The target is the peptidase S9 prolyl oligopeptidase catalytic domain-containing protein from Rhodospirillales.

Target sequence: MRPTPCDSEAVRWFTSRGYVVAIPLRRGYGATGGPWAEAFGGCARGHYGPAGLESARDILAVTRAMQARPDVAPGPALVVGQSAGGWGALALSSLNPPEVGAIVSFAAGRGGWQGGVANQVCQEDRLVAAAGDYGRSARVPTLWVYAANDSFFDHALASRMIEAYRAGGGKAEFFAAPAFGRDGHGFFYGPGGSAAWGPRVAAFLTPRG

Starting minibinder sequence: RRITLAELDERMAAFFKAAGDPQAYDELSWLIFAEDPDVEVDSSDEFEVLEQFVEVDGVDYPVFYLMKLRRRR

Predicted complex (target, then binder):
């Protein structure tokens, strides 16, 4: 799948609301180089728990480095991740880092398109179990966003992961969003996406007391 | 670096392409920080962008850093 990666709509949703956005490339991507630290061992192994924690190491390292900037207000960051980056953000929650105050994950997961088939996930039970493992320790508020026609992770799988995360005490809100475009996996960054998810994300970010 | 909205789209496309894997665009983690409340937002559609390496424990992370152009008080 080839979303429209040059579209700055999602970034502008945040910057227009007084946020500063930093987008790091995790180990194994582009100029970061090195081995693909967040590999999950392929479809047969599905080592999603450890894979997410490797992603979380990259996310946390850069979060800490960027918080020293003078154009950033004191206080914890919001981490927003999509797909594998969303999975890493959820894994990050399990570490309860004081640097992170909330997490929004879009289409989060790993191992989709098993055998080239939409909505078939390699070692699906292991993905659900890993979400449960993260929820046992995580206490940061999280919002989980999935469009109904996501070709990687459908609402049924999302529900299973969220239920497992909550069973451990994790704080998860679920936005089971309507279908978006031809494949909802692009909901976060796709044209018109921020108009659709923005009100719900804004509501999540508003303190409730 | 100050850039316009049109340049922002171009810079983001270049940054995502430099990730080296088409699926990398779908897999990013975004770090969102509240900005200093004393900063006034410029009325223009201009942005400040910084692409730099952030070194932690021997890893040099390329980071695309973005905010809307602002004036300091």
């Amino acid at each position: 799948m080839r979303p429209t990666p040059c579209d700055s709509e999602a970034v502008r949703w945040f910057t227009s609301r007084g946020y500063v956005v930093a987008i790091p490339l995790r180990r194994g991507y582009g100029a970061t180089g090195g081995p693909w630290a967040e590999a999950f061992g392929g479809c047969a192994r599905g080592h999603y728990g450890p894979a997410g924690l490797e992603s979380a190491r990259d996310i946390l390292a850069v979060t800490r480095a960027m918080q020293a900037r003078p154009d950033v207000a004191p206080g914890p960051a919001l981490v927003v991740g999509q797909s594998a980056g969303g999975w890493g953000a959820l894994a990050l929650s399990s570490l309860n880092p004081p640097e992170v105050g909330a997490i929004v994950s879009f289409a989060a997961g790993r191992g989709g398109w098993q055998g080239g088939v939409a909505n078939q996930v390699c070692q699906e039970d292991r993905l659900v179990a890993a979400a449960g493992d993260y929820g046992r320790s995580a206490r940061v508020p999280t919002l989980w966003v999935y469009a109904a026609n996501d070709s990687f992770f459908d609402h049924a799988l999302a529900s299973r992961m969220i239920e497992a995360y909550r069973a451990g005490g994790g704080k998860a809100e679920f936005f089971a969003a309507p279908a978006f475009g031809r494949d909802g996996h692009g909901f976060f960054y796709g044209p018109g996406g921020s108009a659709a998810w923005g009100p719900r994300v804004a509501a999540f970010l508003t303190p409730r007391g | 670096r100050r850039i316009t909205l049109a340049e922002l789209d171009e810079r983001m496309a270049a940054f995502f392409k430099a990730a080296g894997d088409p699926q990398a665009y779908d897999e990013l983690s975004w770090l969102i920080f509240a900005e200093d409340p004393d900063v006034e937002v410029d009325s223009s559609d201009e942005f400040e962008v910084l692409e730099q390496f952030v070194e932690v424990d021997g890893v040099d992370y390329p980071v695309f850093y973005l905010m809307k152009l602002r004036r300091r008080r």

All structures and binding outcomes here are computed predictions, not measurements.

## Round 1: D9→S + F15→Y + R70→L

In the starting binder, helix residue D9 hydrogen-bonds to target S8, F15 rests against target L25, and loop residue R70 has no steady partner. Predicted affinity decreases. The variant cannot be placed reliably on the target, so neither its contacts nor the responsible swap can be identified.

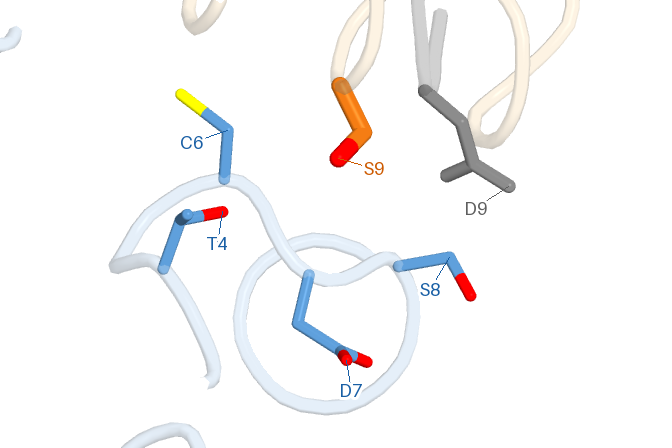
Binder D9→S near target T4, C6, D7 and S8, with the old side chain gray, the new one orange and target residues blue. In every panel, a dashed line is a polar contact in that particular model; the text counts only contacts that most of the models share.

## Round 2: S29→N + I32→E + D60→G

On the binder's first strand, S29 hydrogen-bonds to target R26 and G85, and I32 lies among target F14, Y19, V21, L78 and V80. Binder D60 grazes target A31 and T32. Predicted binding is essentially unchanged. Asparagine preserves the hydrogen bonds, and glutamate keeps the backbone pairing and most of the packing, which may explain the tolerance.

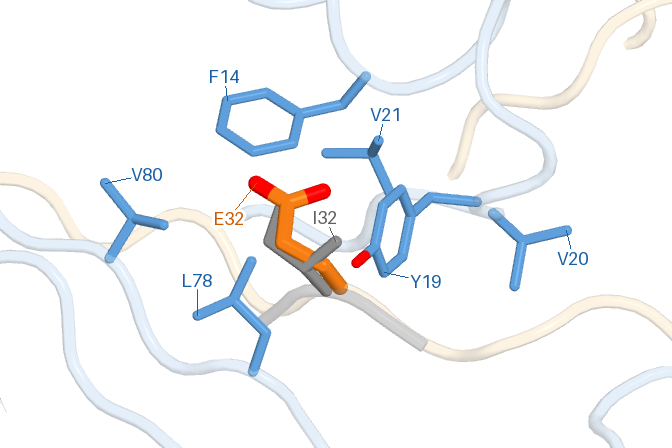
Binder I32→E among target F14, Y19, V21, L78 and V80.

## Round 3: Y25→T

Binder loop residue Y25 only brushes target R2. The swap leaves predicted affinity about the same. Threonine makes glancing contacts, including with target P3 and Y189, suggesting that neither side chain contributes much here.

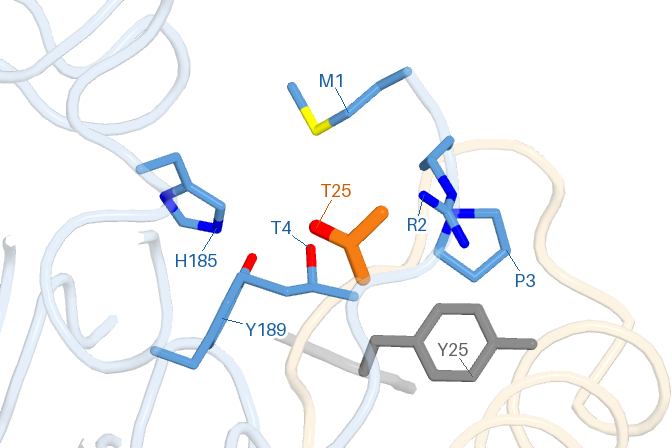
Binder Y25→T near target R2, P3, T4, H185 and Y189, with the old binder overlaid on the new pose.

## Round 4: F16→L

F16, in the binder's helix, has no persistent target contact. Predicted binding is reduced, and no dependable binding geometry emerges. The contacts do not explain this, though the ring may support the binder's own fold.

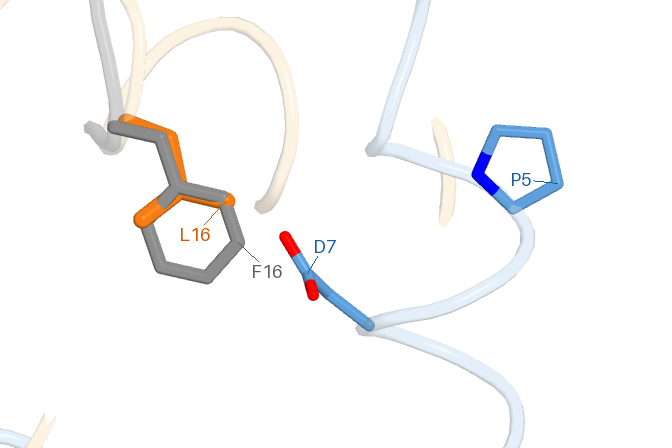
Binder F16→L near target P5 and D7.

## Round 5: A13→F

Binder helix residue A13 lightly touches target C6. Predicted affinity holds steady. Phenylalanine reaches target R2 and P3, but packing against this possibly mobile chain end seems to add little.

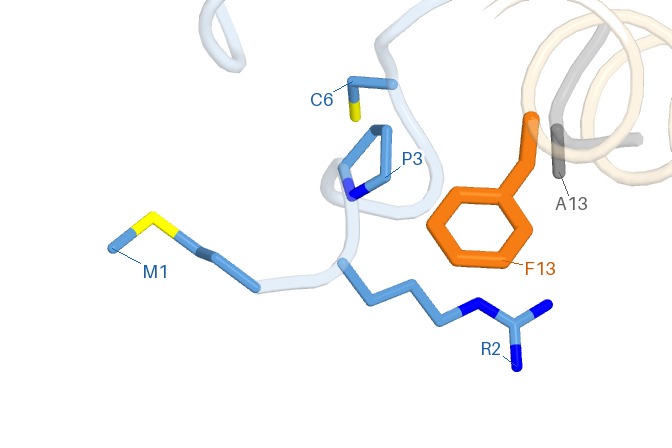
Binder A13→F beside target M1, R2, P3 and C6.

## Round 6: W30→Y + V63→P

Binder W30, on the first strand, sits among target A10, V11, V21, I23, V80 and F188. Binder V63, on the third, meets target A22 and P24. Predicted affinity decreases, and the binder's placement becomes uncertain. Tyrosine may underfill the hydrophobic pocket, or proline, which lacks a backbone NH, may disrupt the strand.

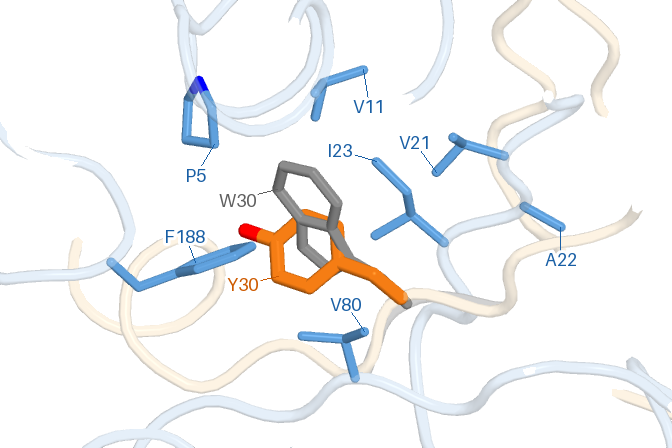
Binder W30→Y among target V11, V21, I23, V80 and F188.

## Round 7: D21→F + M67→K

Binder loop residue D21 has no stable partner, while third-strand M67 lies against target D71. Predicted binding is improved, and both swaps enter the best design so far. Phenylalanine meets target Y29 and W36, and lysine contacts target V20. Aromatic packing and a positive charge near target D71 could each help, but their effects are not separated.

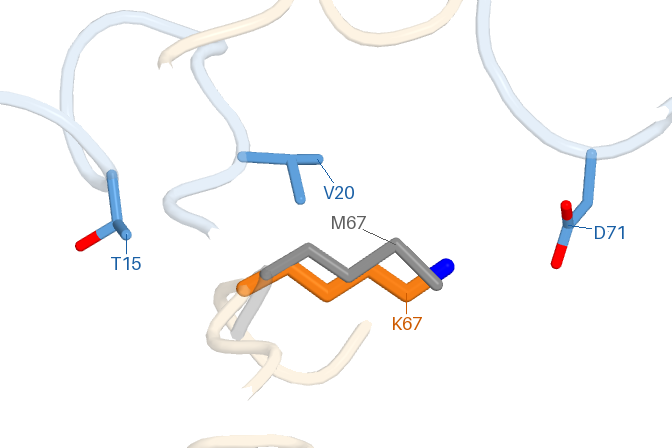
Binder M67→K near target T15, V20 and D71.

## Round 8: D26→W + L28→M

Binder loop residue D26 contacts target Y189, and first-strand L28 touches target I23 and pairs with the Q82 backbone. Against the best design so far, predicted binding is about unchanged. Tryptophan meets target H185 and Y189, and methionine meets I23 and L25. The added packing may be offset by lost backbone hydrogen bonds.

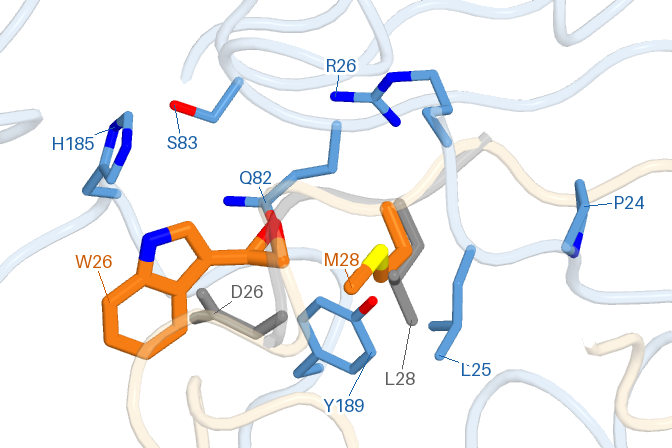
Binder D26→W + L28→M near target L25, Q82, H185 and Y189.

## Round 9: L8→A + Y25→T + F47→T

Binder helix residue L8 touches target C6, and binder Y25 now contacts target P3 and P5. Second-strand F47 covers target V11, R12 and T15. Predicted affinity increases, and all three swaps are carried forward. Alanine keeps the C6 contact, both threonines touch only lightly, and binder W30 gains a hydrogen bond to target Y189. Smaller side chains may let the binder settle better, though no single swap can be credited, and Y25→T alone is neutral in round 3.

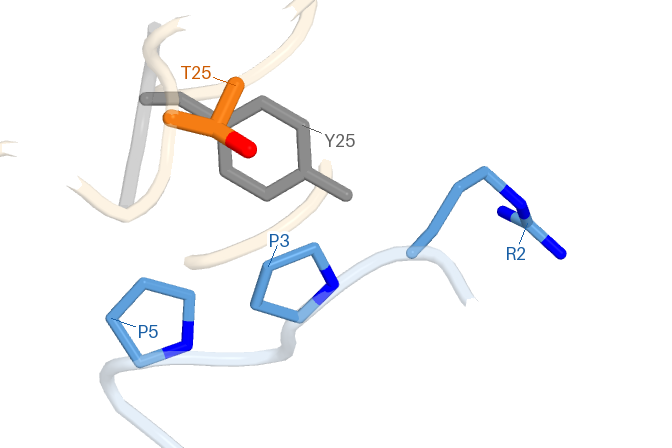
Binder Y25→T beside target R2, P3 and P5.

## Round 10: L66→Y

L66, on the binder's third strand, nestles among target C6, V11, V21 and I23. Predicted binding is greatly reduced. Tyrosine keeps these neighbors, but binder D9 loses its hydrogen bonds to the target backbone at C6 and D7. The larger, more polar ring probably crowds the site.

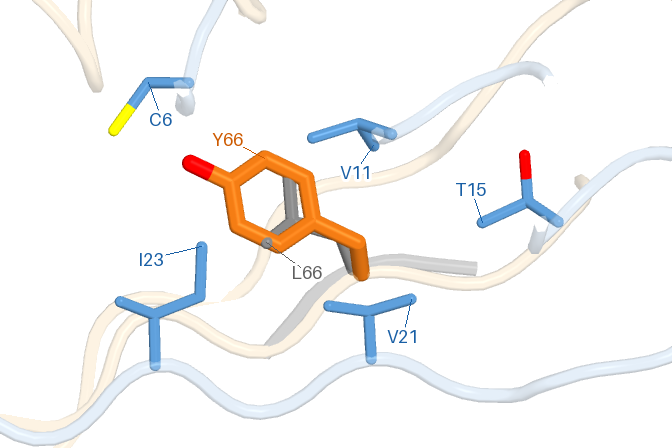
Binder L66→Y among target C6, V11, T15, V21 and I23.

## Round 11: P62→Y

Binder P62, also on the third strand, pairs with the backbone of target L25 and lies against L25, A31 and T32. With tyrosine, predicted affinity decreases. The pairing survives, but packing against target T32 gives way to a backbone hydrogen bond, and the binder's helix loses contacts with target L25 and Y29. Compact proline may fit this loop better.

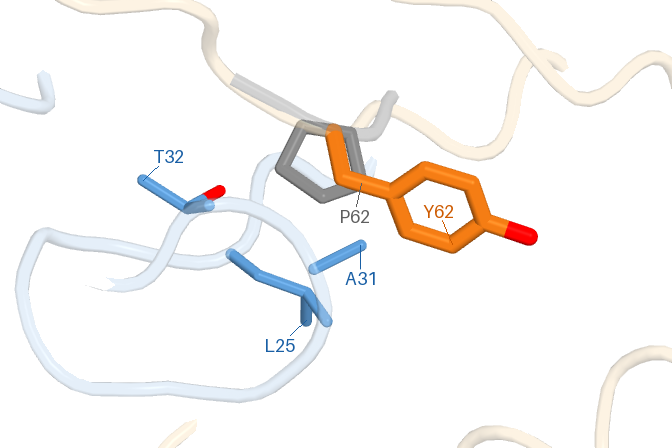
Binder P62→Y beside target L25, A31 and T32.

## Round 12: L5→K + L28→Q + E35→R

Binder helix residue L5 touches target C6 and D7, binder L28 meets target P5 and I23, and binder loop residue E35 contacts target G18 and V20. Predicted affinity decreases sharply, despite a new salt bridge from lysine to target D7. Arginine keeps the old contacts, but glutamine loses target P5, and binder W30 loses target Y189. A polar amide in a nonpolar site is one plausible cause.

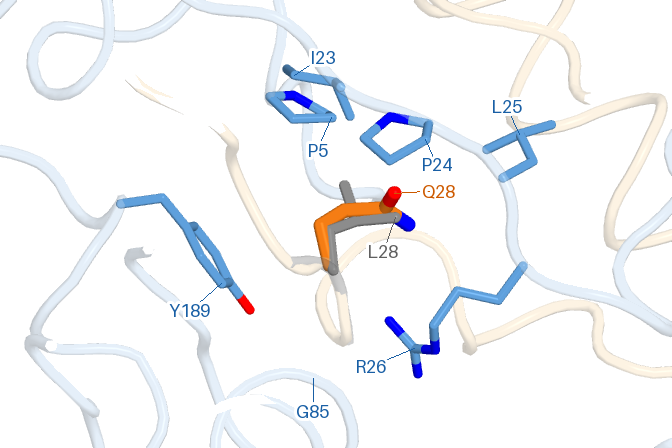
Binder L28→Q near target P5, I23, L25 and Y189.

## Round 13: L5→F + F21→Y

Binder L5 lies against target C6 and D7, and binder F21 against target Y29 and W36. Predicted binding is reduced. Both replacements keep the same partners, so the contacts offer no clear explanation. Extra bulk at position 5 or the hydroxyl at 21 could be responsible.

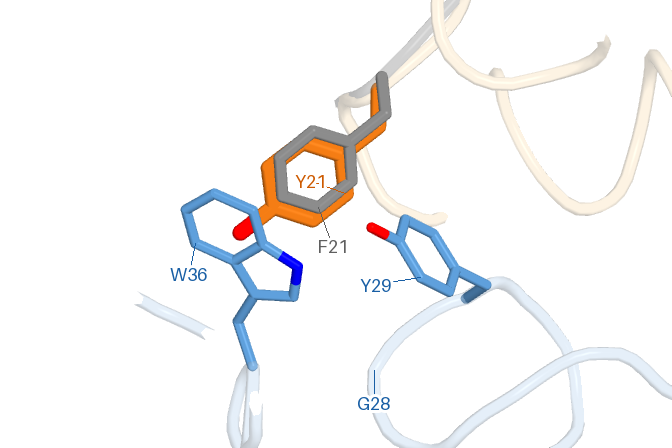
Binder F21→Y beside target G28, Y29 and W36.

## Round 14: D9→W + Y61→I + Y65→L

Binder D9 hydrogen-bonds to the target backbone at C6 and D7. On the binder's third strand, Y61 and Y65 hydrogen-bond to target D58 and D71, respectively. A large decrease in predicted affinity follows. Tryptophan only skims target D7, while isoleucine and leucine retain some packing. All those hydrogen bonds disappear, which likely contributes.

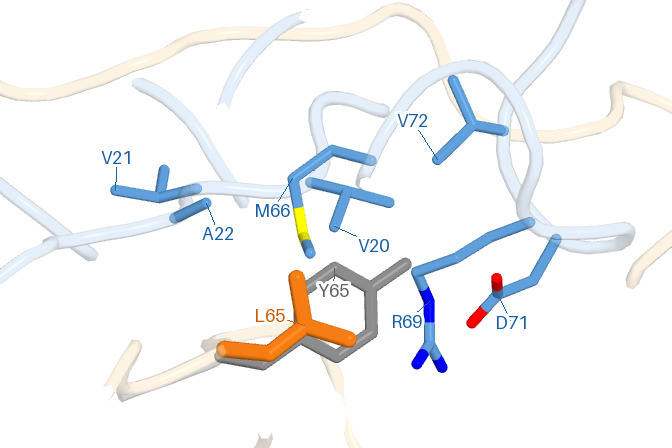
Binder Y65→L near target V20, A22, M66, R69 and D71.

## Round 15: K67→R

Binder K67 touches target V20 and forms a salt bridge with target D71. Predicted affinity increases, making this the best design so far. Arginine keeps both interactions despite the nearby positive charge of target R69, and binder R70 also gains a salt bridge to D71. The broader guanidinium group may engage the carboxylate more favorably.

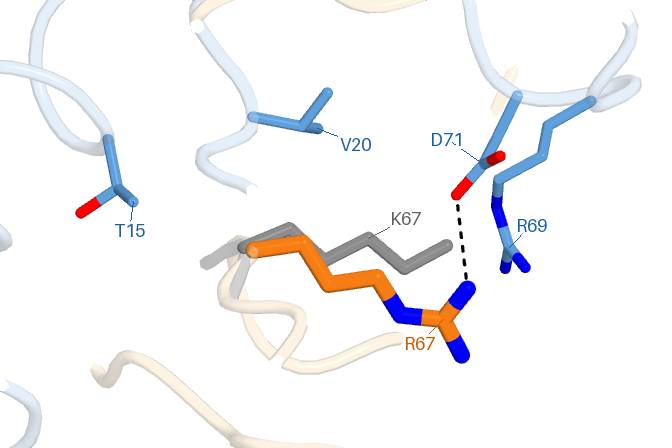
Binder K67→R near target T15, V20, R69 and D71.

## Round 16: F33→W + E35→Y + Y65→R

First-strand binder F33 sits among target V20, T63, M66, Q67, V72 and A77, and binder E35 pairs with target G18. Binder Y65 covers target V20, A22 and M66 and hydrogen-bonds to R69 and D71. Predicted binding is strongly reduced. Backbone pairing persists, but tryptophan no longer packs against V20, and arginine loses most of the tyrosine's packing. Arginine forms a salt bridge with target D71, yet repulsion from R69 may add to the cost.

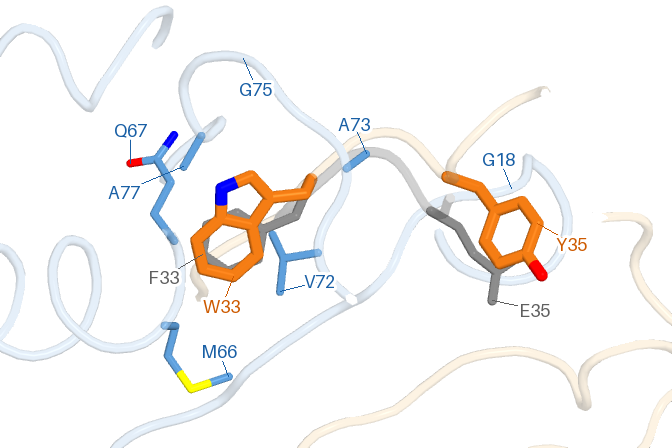
Binder F33→W + E35→Y near target G18, M66, Q67, V72 and A77.

## Round 17: F21→Y + D36→L + Y65→R

Binder F21 contacts target Y29 and W36, binder loop residue D36 pairs with the target D71 backbone, and binder Y65 hydrogen-bonds to target R69 and D71. Predicted affinity decreases steeply. Tyrosine keeps the aromatic contacts, leucine trades the backbone bond for packing against target V72 and A73, and arginine again approaches R69. Y65→R is a suspect shared with round 16, but is never tested alone.

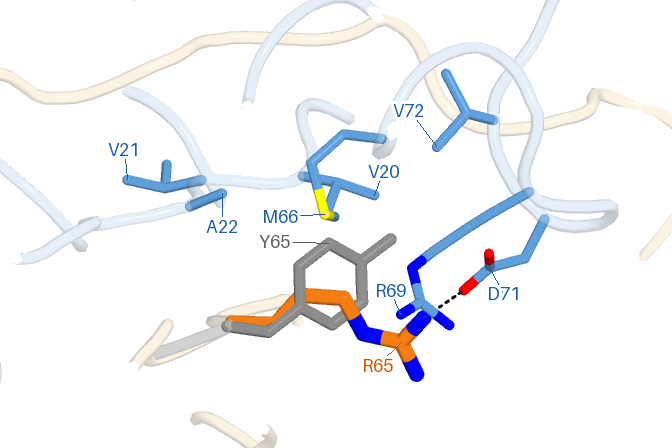
Binder Y65→R near target V20, A22, M66, R69 and D71.

## Round 18: S29→D + F33→A

Binder S29 hydrogen-bonds to target R26 and G85, and binder F33 fills the pocket around target M66 and V72. Predicted binding is reduced. Aspartate forms a salt bridge with R26 but loses the G85 hydrogen bond, while alanine's side chain reaches only M66. The new charge pair apparently cannot make up for these losses.

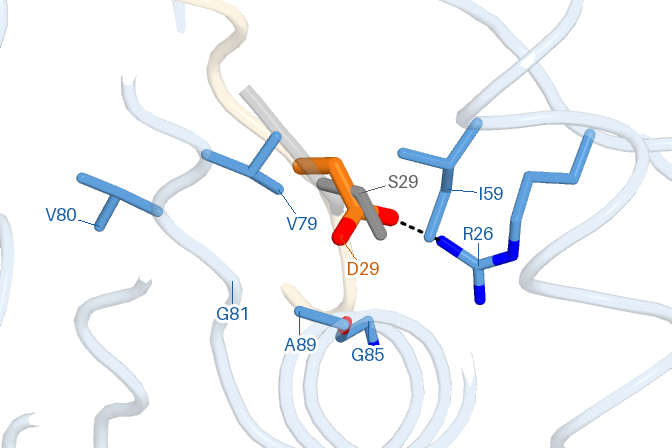
Binder S29→D near target R26, I59, V80 and G85.

## Overall best design

The best design is the round 15 variant, carrying L8→A + D21→F + Y25→T + F47→T + M67→R. Its predicted binding is greatly improved over the start, and its interface is modelled with confidence.

Final sequence: RRITLAEADERMAAFFKAAGFPQATDELSWLIFAEDPDVEVDSSDETEVLEQFVEVDGVDYPVFYLRKLRRRR

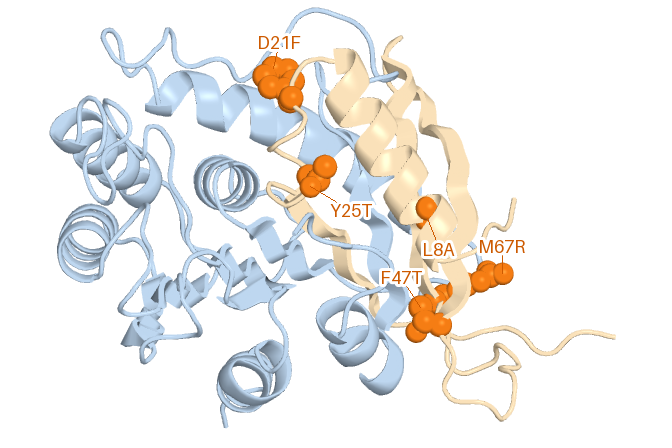
The final complex, with the target pale blue, the binder pale orange and side chains that differ from the start as orange spheres.

The predictions favor a binder whose first and third strands pair with the target backbone and supply well-fitted hydrophobic side chains: L28, W30, L31, F33, P62, V63 and L66. Around this core, they favor hydrogen-bonding groups at binder D9, Y61 and Y65, serine or asparagine at 29, and arginine at 67 facing target D71. Phenylalanine at 21, against target Y29 and W36, and small residues at 8, 25 and 47 are also favored, though only as parts of combined swaps.

Single swaps argue against leucine at binder position 16 and tyrosine at 62 or, especially, 66. Less directly, combined swaps argue against shrinking W30 or F33, enlarging F33, making L28 polar, adding a hydroxyl to F21, or replacing D9 or Y65. Overall, the predictions favor keeping close packing and existing hydrogen bonds over trading them for a new salt bridge.